Scientist: I have a target and a starting antibody Fv, a VH paired with a VL. The target is a winged helix-turn-helix transcriptional regulator of the MarR family, from an unclassified Paenibacillus.
Target sequence: MAKEMGQVFSSSVKTSCTKLEILCHIHSRTEMNQLELQTLLGVDAAAVTRHLRDLKEQQLIFSRKNENDKRNIIVALTPQGESELTELTRRKELFLDKMTRDFSDEELKVMTSFIARISSNLK
Starting VH and VL: VH: EVQLQQSGAELVRAGSSVKMSCKASGYDFTNHNMNWVKQRPGQGLEWIGYIFPKNGYTKYNEKFKGKTTLTVDKSSSTAYMQLRSLTSEDSAVYFCARDAVTSESIFLAYWGQGTTLTVSS VL: DIQMTQTTSSLSASLGDRVTISCRASQDANYPYNWYQQKPDGTVSLLIYYIDNLSSGVPSRFSGSGSGTDYSLTISNLEQEDIATYFCQQFHGNTFTFGGGTKLEIK

This is the structural model for those sequences.
Amino acid sequence: MAKEMGQVFSSSVKTSCTKLEILCHIHSRTEMNQLELQTLLGVDAAAVTRHLRDLKEQQLIFSRKNENDKRNIIVALTPQGESELTELTRRKELFLDKMTRDFSDEELKVMTSFIARISSNLK
Amino acid sequence: EVQLQQSGAELVRAGSSVKMSCKASGYDFTNHNMNWVKQRPGQGLEWIGYIFPKNGYTKYNEKFKGKTTLTVDKSSSTAYMQLRSLTSEDSAVYFCARDAVTSESIFLAYWGQGTTLTVSS
Amino acid sequence: DIQMTQTTSSLSASLGDRVTISCRASQDANYPYNWYQQKPDGTVSLLIYYIDNLSSGVPSRFSGSGSGTDYSLTISNLEQEDIATYFCQQFHGNTFTFGGGTKLEIK
């Protein structure tokens, strides 16, 4: 189910859930270091590095070394990245609307609580 | 070759509006932000904002919000800047500039020749 | 808000001189600095991007350097065509911020 949802998201929104989440986090904070992104996303360093490389190739982000810790990479949106984020976010909202169609608010609340309980048990 | 050709000098009365143009050639107009920069006589450069032609997204320097409206016409590859409620403080040269991106930097790579605006009382 | 300060607004030098133009940012942040040249006729062009990379067609007598909040542009052998105003610029938070400019004249 998670893999199928990710595939439908990517075809509908024209980017992966993780890449869009990265762009949104950077946008809300103006810039972020790569270690902060690893913590927020809960993914390993290799996965973050691959996503950032892809986003740089698309000219949606750029990076610089942190003066206070040369091994830390700081990333920020490009003007193109900020401009395109609006369209990507709109597509995400359409996808979420489609995914939750025909669920009541009560059903979504129950489903969220079940997922939260599963997540808590796995910690 | 990237070229940005701006409209000619303007002499307008205080309180009125003006709309100037920047015609782009030599690149895909829809895939690059167009920036605008103000330079008052004898002074430095001040960034106004940018527009992304593909979707019309705009970002303004806070100082210019309410004064400035950026638009584009994709069919003619032309960007426009409108200034309203003109005062003598708006008398300046206005440049359009297209950015360029590397993995590590952003800069204004290509500049128009500038449009001189003179606001009379 | 980041402010860029070029404390020298005007500078006179002789042909062949080594000239250095300074720029300081108000925040201790390692953001990329760019340099622009504005000729006396008003035309503006990119000179240097990301501290020390020369734009296409820029003579090798131009160089950039710096770190932290202090950056500079150097012309190693001043020529007549180098009469211009030079602006530093930083990009942060999807905004462009320019220094006040340094006007370079020949004695």

Colleague: Residues are numbered sequentially along each chain. No measurement stands behind anything said here: the structures and the effects on binding are all computed.

Scientist: Where does the antibody sit?

Colleague: In the model it covers a helical stretch of the target from Pro79 to Arg91, rich in glutamates, and neighboring strands that include Phe62, Arg64 and Leu77. VH lies mostly over the helical part. VL reaches the strands and Glu31 in a loop.

Scientist: Take VH Tyr50Trp with VH Asn55Met. Tyr50 packs against target Pro79 and hydrogen-bonds to Glu82, while Asn55 hydrogen-bonds to the backbone of Ser83. What happens?

Colleague: Predicted affinity decreases sharply, so the template stays. The mutant has no reliable modelled placement, so its new contacts can't be read. Methionine can't replace asparagine's side-chain hydrogen bond, which may contribute, but the two swaps aren't separated.

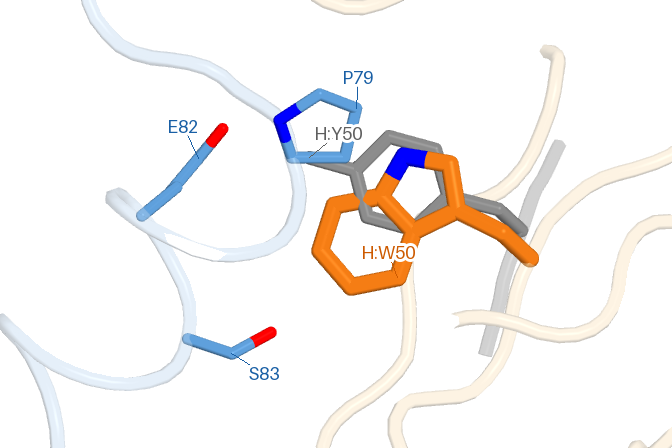
Close-up of VH Tyr50Trp, with the old side chain gray, the new one orange, and target Pro79, Glu82 and Ser83 blue. Only one of the repeated predictions is pictured each time, with dashes for its possible hydrogen bonds; some don't hold up in repeat predictions, and the text doesn't count them.

Scientist: Next, VH Ile106Val alone. Ile106 sits in CDR-H3 against target Phe62, Thr78 and Pro79.

Colleague: This swap is predicted to improve binding, and the mutant becomes the template. Val106 keeps all three contacts, and VL His92 now also packs on target Thr30. Perhaps a slightly smaller greasy side chain suits this spot better.

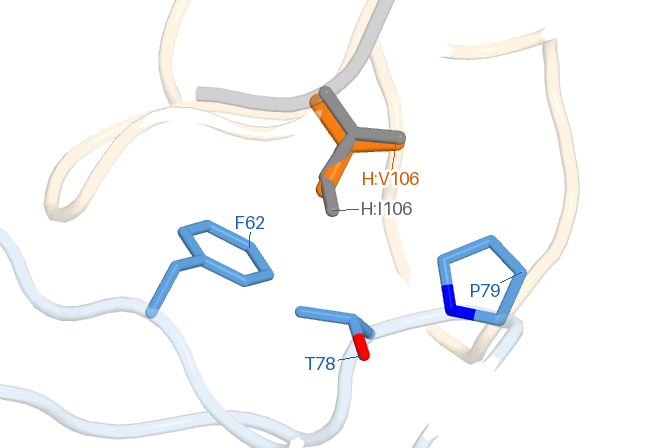
Close-up of VH Ile106Val, with target Phe62, Thr78 and Pro79.

Scientist: On that new template, VL Phe91Trp. Phe91 packs on target Phe62 and Pro79.

Colleague: Predicted binding is greatly reduced, and the template is kept. The model finds no dependable pose. As this is a single swap, the loss belongs to it; tryptophan's extra bulk is the likely problem, since it is aromatic too.

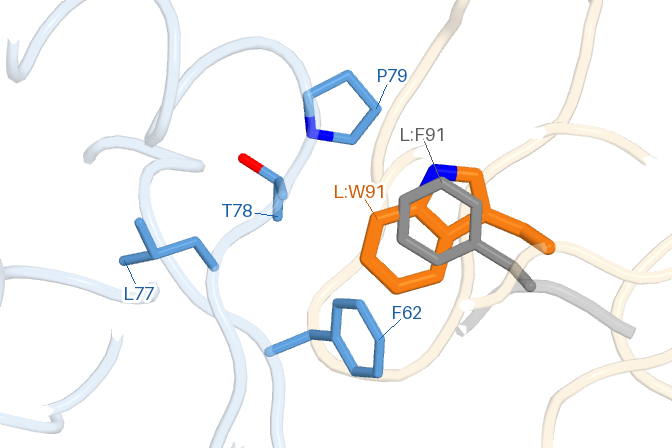
Close-up of VL Phe91Trp, with target Phe62, Leu77, Thr78 and Pro79.

Scientist: Now three VH swaps: Tyr50Met, Tyr57Arg and Val101Tyr. Tyr50 touches target Pro79 and Glu82, Tyr57 hydrogen-bonds to Glu82 and packs on it and Ser83, and Val101 packs on Thr78.

Colleague: The mutant is predicted to diminish binding by a wide margin, leaving the template in place. Again the pose is too uncertain to list contacts. Losing the ring at position 50 could hurt, though any of the three may be responsible.

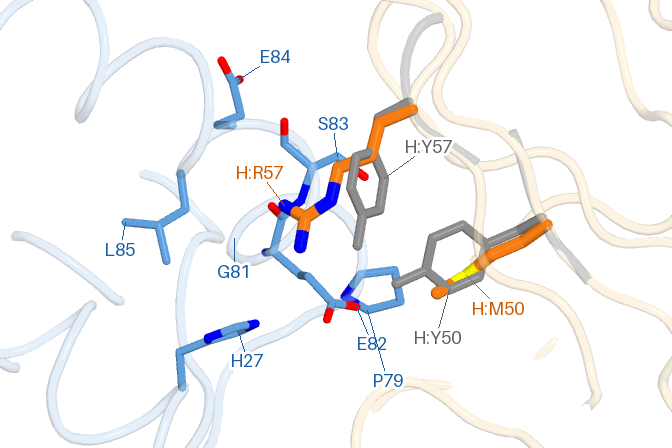
VH Tyr57Arg and Tyr50Met laid onto the earlier design's pose, with target residues including Pro79, Glu82 and Ser83.

Scientist: What about VL Tyr31Lys? Tyr31 hydrogen-bonds to target Glu31 and packs on Glu31 and Arg64.

Colleague: Predicted binding is essentially unchanged, so the template isn't replaced. Lys31 forms a salt bridge with target Glu31. That attraction probably offsets the tyrosine contacts it gives up.

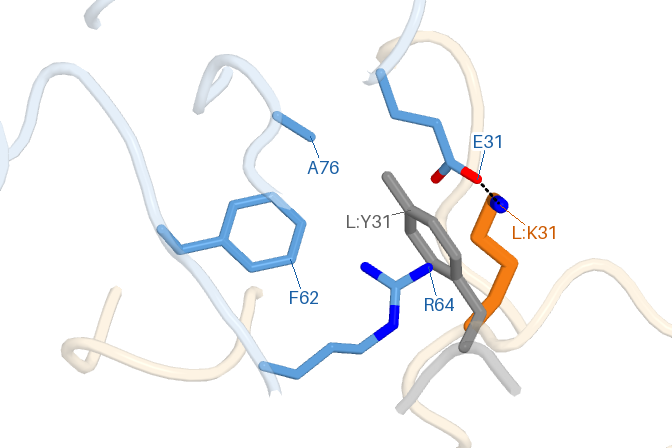
Close-up of VL Tyr31Lys, with target Glu31, Phe62, Arg64 and Ala76.

Scientist: Then VH Asn33Trp, Lys54His and Val101His together. Asn33 packs on target Pro79 and hydrogen-bonds to Ser83, Lys54 has a salt bridge with Glu84, and Val101 packs on Thr78.

Colleague: Predicted affinity falls steeply, and the template carries on. No trustworthy contacts emerge. Tryptophan is far larger than asparagine, so crowding at position 33 is one possible reason, but the swaps can't be told apart.

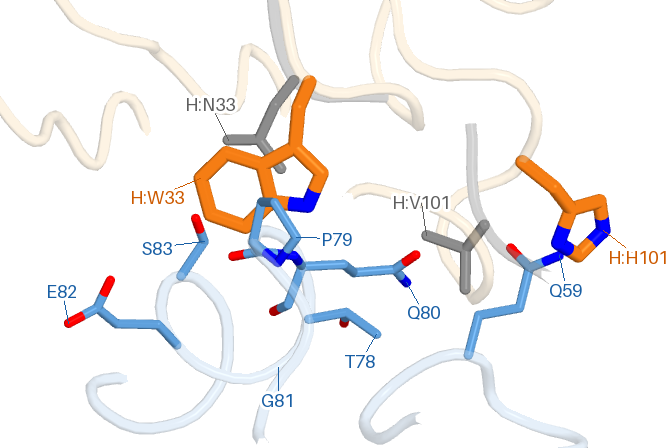
VH Asn33Trp and Val101His laid onto the earlier design's pose, with target residues including Thr78, Pro79 and Ser83.

Scientist: Here is another trio: VH Asn31Ala, VH Tyr50Gln and VL Pro32Phe. Asn31 only grazes target Gln80, Tyr50 contacts Pro79 and Glu82, and Pro32 packs on Phe62.

Colleague: This mutant is predicted to impair binding severely; the template survives. Its placement is unresolved. Glutamine is polar but has no ring to lay against Pro79, which may matter, yet Pro32Phe could equally be at fault.

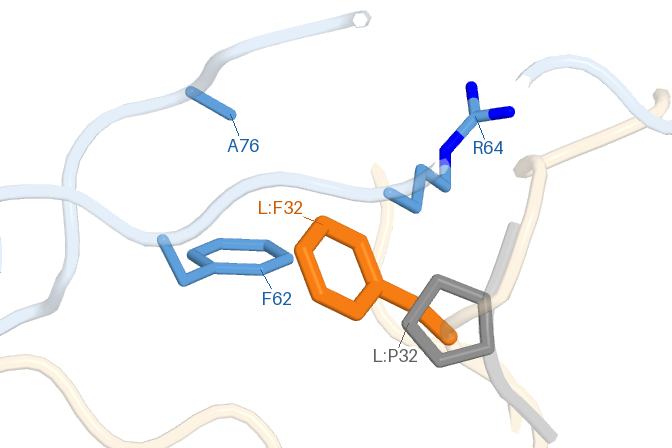
VL Pro32Phe laid onto the earlier design's pose, with target Phe62, Arg64 and Ala76.

Scientist: Try VH Val106Asn with VL Tyr31Trp and His92Leu. Val106 packs on target Phe62, Thr78 and Pro79, Tyr31 contacts Glu31 and Arg64, and His92 packs on Thr30.

Colleague: A large drop in affinity is predicted, so the template holds. The model can't place this mutant with confidence. A polar asparagine is probably a poor match for the greasy surface around Phe62, though nothing isolates that swap.

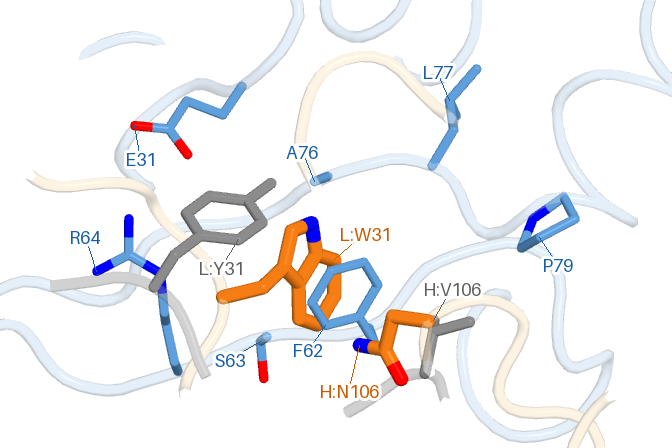
VL Tyr31Trp and VH Val106Asn laid onto the earlier design's pose, with target residues including Glu31, Phe62, Arg64 and Pro79.

Scientist: Two VL swaps next, Asn30Lys and Tyr50His. Asn30 makes a backbone hydrogen bond to target Arg64, and Tyr50 packs on that same arginine.

Colleague: Predicted affinity increases, and this mutant is the new template. Lys30 packs on Arg64, while His50 has no steady contact. VL Asn94 gains hydrogen bonds to the backbone of Leu77 and Thr78, but VH Tyr50 loses its bond to Glu82, and VL Pro32 and His92 lose their packing. These mixed changes don't clearly explain the gain.

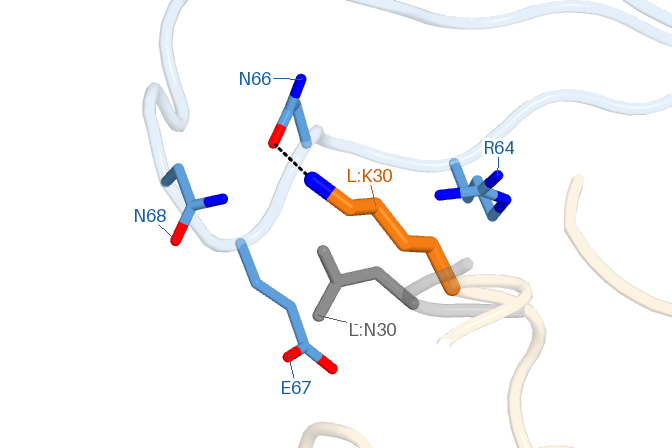
Close-up of VL Asn30Lys, with target Arg64, Asn66, Glu67 and Asn68.

Scientist: From there, VH Val101Ile and Ser103Tyr. Val101 packs on target Thr78, and Ser103 pairs with Ser63, backbone to backbone.

Colleague: Predicted binding is reduced, though the model still gives a pose. The template stays put. Ile101 adds contacts to Gln59, Tyr103 packs on Lys56 and Glu57, and the Ser63 pairing survives. However, VH Asp99 loses its packing on Pro79, and VL Asn94 loses both backbone bonds. The larger side chains may disturb those neighbors.

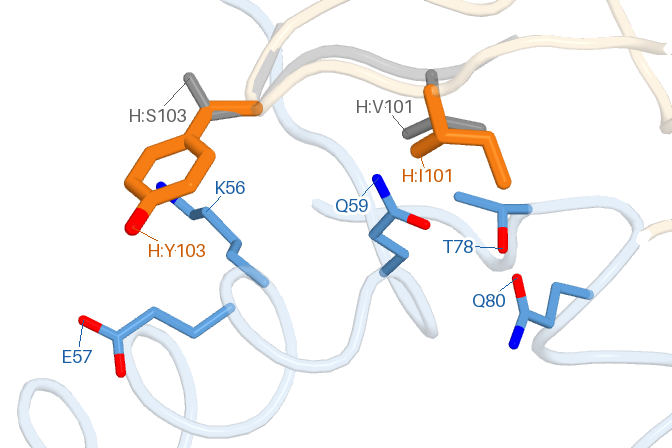
Close-up of VH Ser103Tyr and Val101Ile, with target Lys56, Glu57, Gln59, Thr78 and Gln80.

Scientist: Consider VH Phe52Met, VH Val101Gly and VL Asn94Asp. Phe52 packs on target Gln80, Ser83 and Glu84, Val101 on Thr78, and Asn94 bonds to Glu82 and to the backbone of Leu77 and Thr78.

Colleague: The prediction is a heavy loss of affinity, and the template is retained. New contacts can't be assigned. Asp94 would bring a negative charge near Glu82, a plausible source of repulsion, but the other two swaps may share the blame.

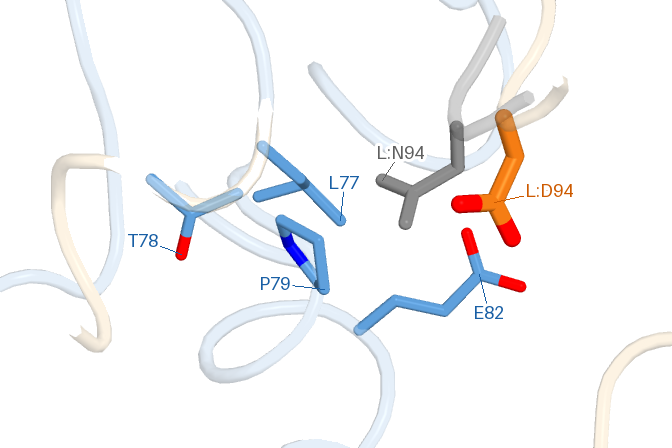
VL Asn94Asp laid onto the earlier design's pose, with target Leu77, Thr78, Pro79 and Glu82.

Scientist: And VH Tyr50Lys plus Tyr57Trp? In this template Tyr50 packs on target Pro79, and Tyr57 bonds to Glu82 and packs on it and Ser83.

Colleague: Predicted affinity drops far below the template's, which remains. There is no settled pose. Lysine could in principle attract Glu82, but it lacks the ring that packs on Pro79. Which swap does the damage is unknown.

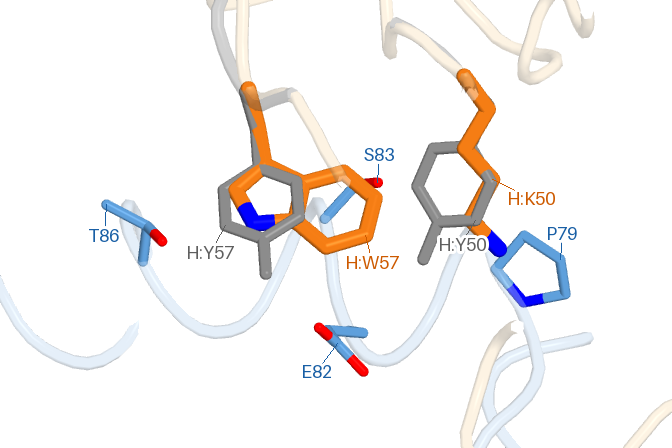
VH Tyr57Trp and Tyr50Lys laid onto the earlier design's pose, with target Pro79, Glu82, Ser83 and Thr86.

Scientist: Let's revisit VL Tyr31Lys, now with VH Asn33Val. Tyr31 bonds to target Glu31 and packs on Phe62 and Arg64. Asn33 packs on Pro79 and bonds to Ser83 and the backbone of Gln80.

Colleague: Predicted binding is about level with the template, which therefore stays. Val33 keeps only the Pro79 packing. Lys31 gains a salt bridge with Glu31 but sits near the like-charged Arg64. VH Tyr50 regains its bond to Glu82, so gains and losses probably balance.

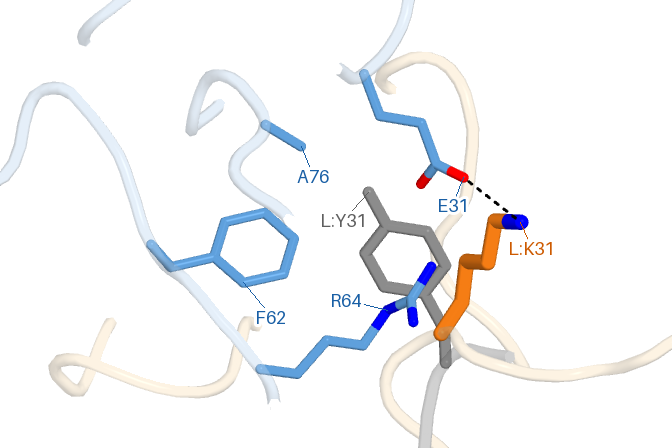
Close-up of VL Tyr31Lys, with target Glu31, Phe62, Arg64 and Ala76.

Scientist: Now VH Phe52Tyr, VH Val101Asn and VL Asn94Gln. The old contacts are Phe52 on target Gln80, Ser83 and Glu84, Val101 on Thr78, and Asn94 with Glu82 and the backbone of Leu77 and Thr78.

Colleague: The trio is predicted to boost binding and becomes the template. Tyr52 hydrogen-bonds to Gln80 and Glu84 while still packing on Ser83 and Glu84. Asn101 keeps Thr78, and Gln94 holds Leu77 but drops Glu82. Tyrosine's added polarity beside Glu84 may help, though the credit can't be divided.

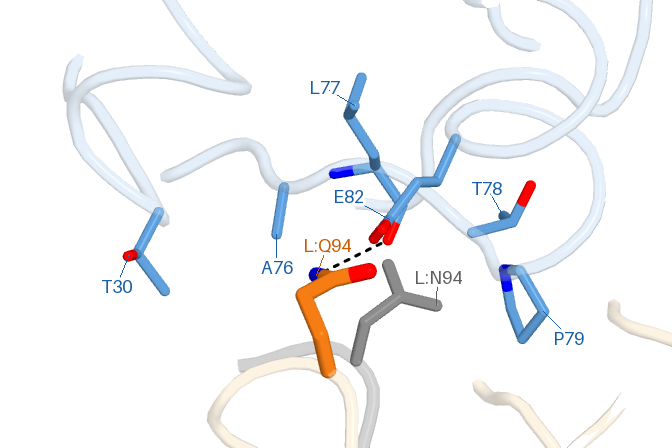
Close-up of VL Asn94Gln, with target residues including Leu77, Thr78, Pro79 and Glu82.

Scientist: Which design is the overall best?

Colleague: That last mutant, whose predicted affinity is far above the starting design's. It carries VH Phe52Tyr, Val101Asn and Ile106Val, and VL Asn30Lys, Tyr50His and Asn94Gln.
Final VH and VL: VH: EVQLQQSGAELVRAGSSVKMSCKASGYDFTNHNMNWVKQRPGQGLEWIGYIYPKNGYTKYNEKFKGKTTLTVDKSSSTAYMQLRSLTSEDSAVYFCARDANTSESVFLAYWGQGTTLTVSS VL: DIQMTQTTSSLSASLGDRVTISCRASQDAKYPYNWYQQKPDGTVSLLIYHIDNLSSGVPSRFSGSGSGTDYSLTISNLEQEDIATYFCQQFHGQTFTFGGGTKLEIK

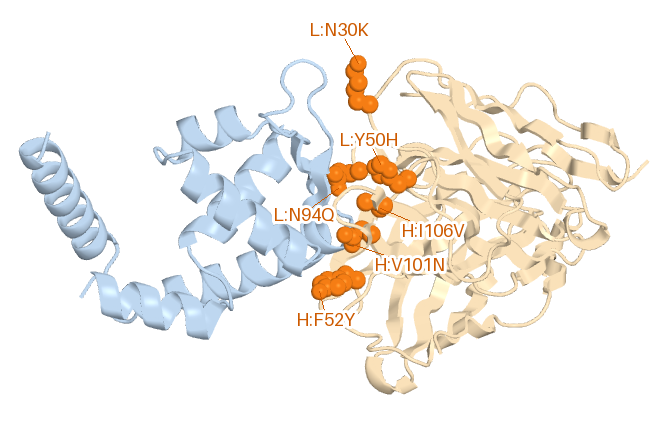
The whole final complex, with the target pale blue, the binder pale orange, and the side chains that differ from the start as orange spheres.

Scientist: So what does this target want from a binder?

Colleague: The predictions favor aromatic side chains of the right size around target Pro79 and Phe62. VL Phe91 is the clearest case, since tryptophan alone fails there. VH Tyr50 looks worth keeping: Trp, Met, Gln and Lys all appear in losing mutants, though always with other swaps. VH 106 favors a compact greasy residue, valine over isoleucine.

Scientist: And the glutamates?

Colleague: They favor positive or hydrogen-bonding partners. In the final model, VH Lys54 and Lys59 form salt bridges with Glu84 and Glu82, and VL Lys30 with Glu67. VH Tyr52 bonds to Glu84. At VL 31, tyrosine and lysine are predicted to serve about equally well beside Glu31.

Scientist: What should a designer avoid?

Colleague: Extra bulk at VL 91, above all. More tentatively, avoid a negative charge at VL 94 near Glu82, a polar side chain at VH 106, and tryptophan at VH 33, where valine is tolerated in a paired mutant. At VH 101, Asn appears in a winning trio, while Tyr, His, Gly and Ile appear only in losing groups, so that preference still needs testing one swap at a time.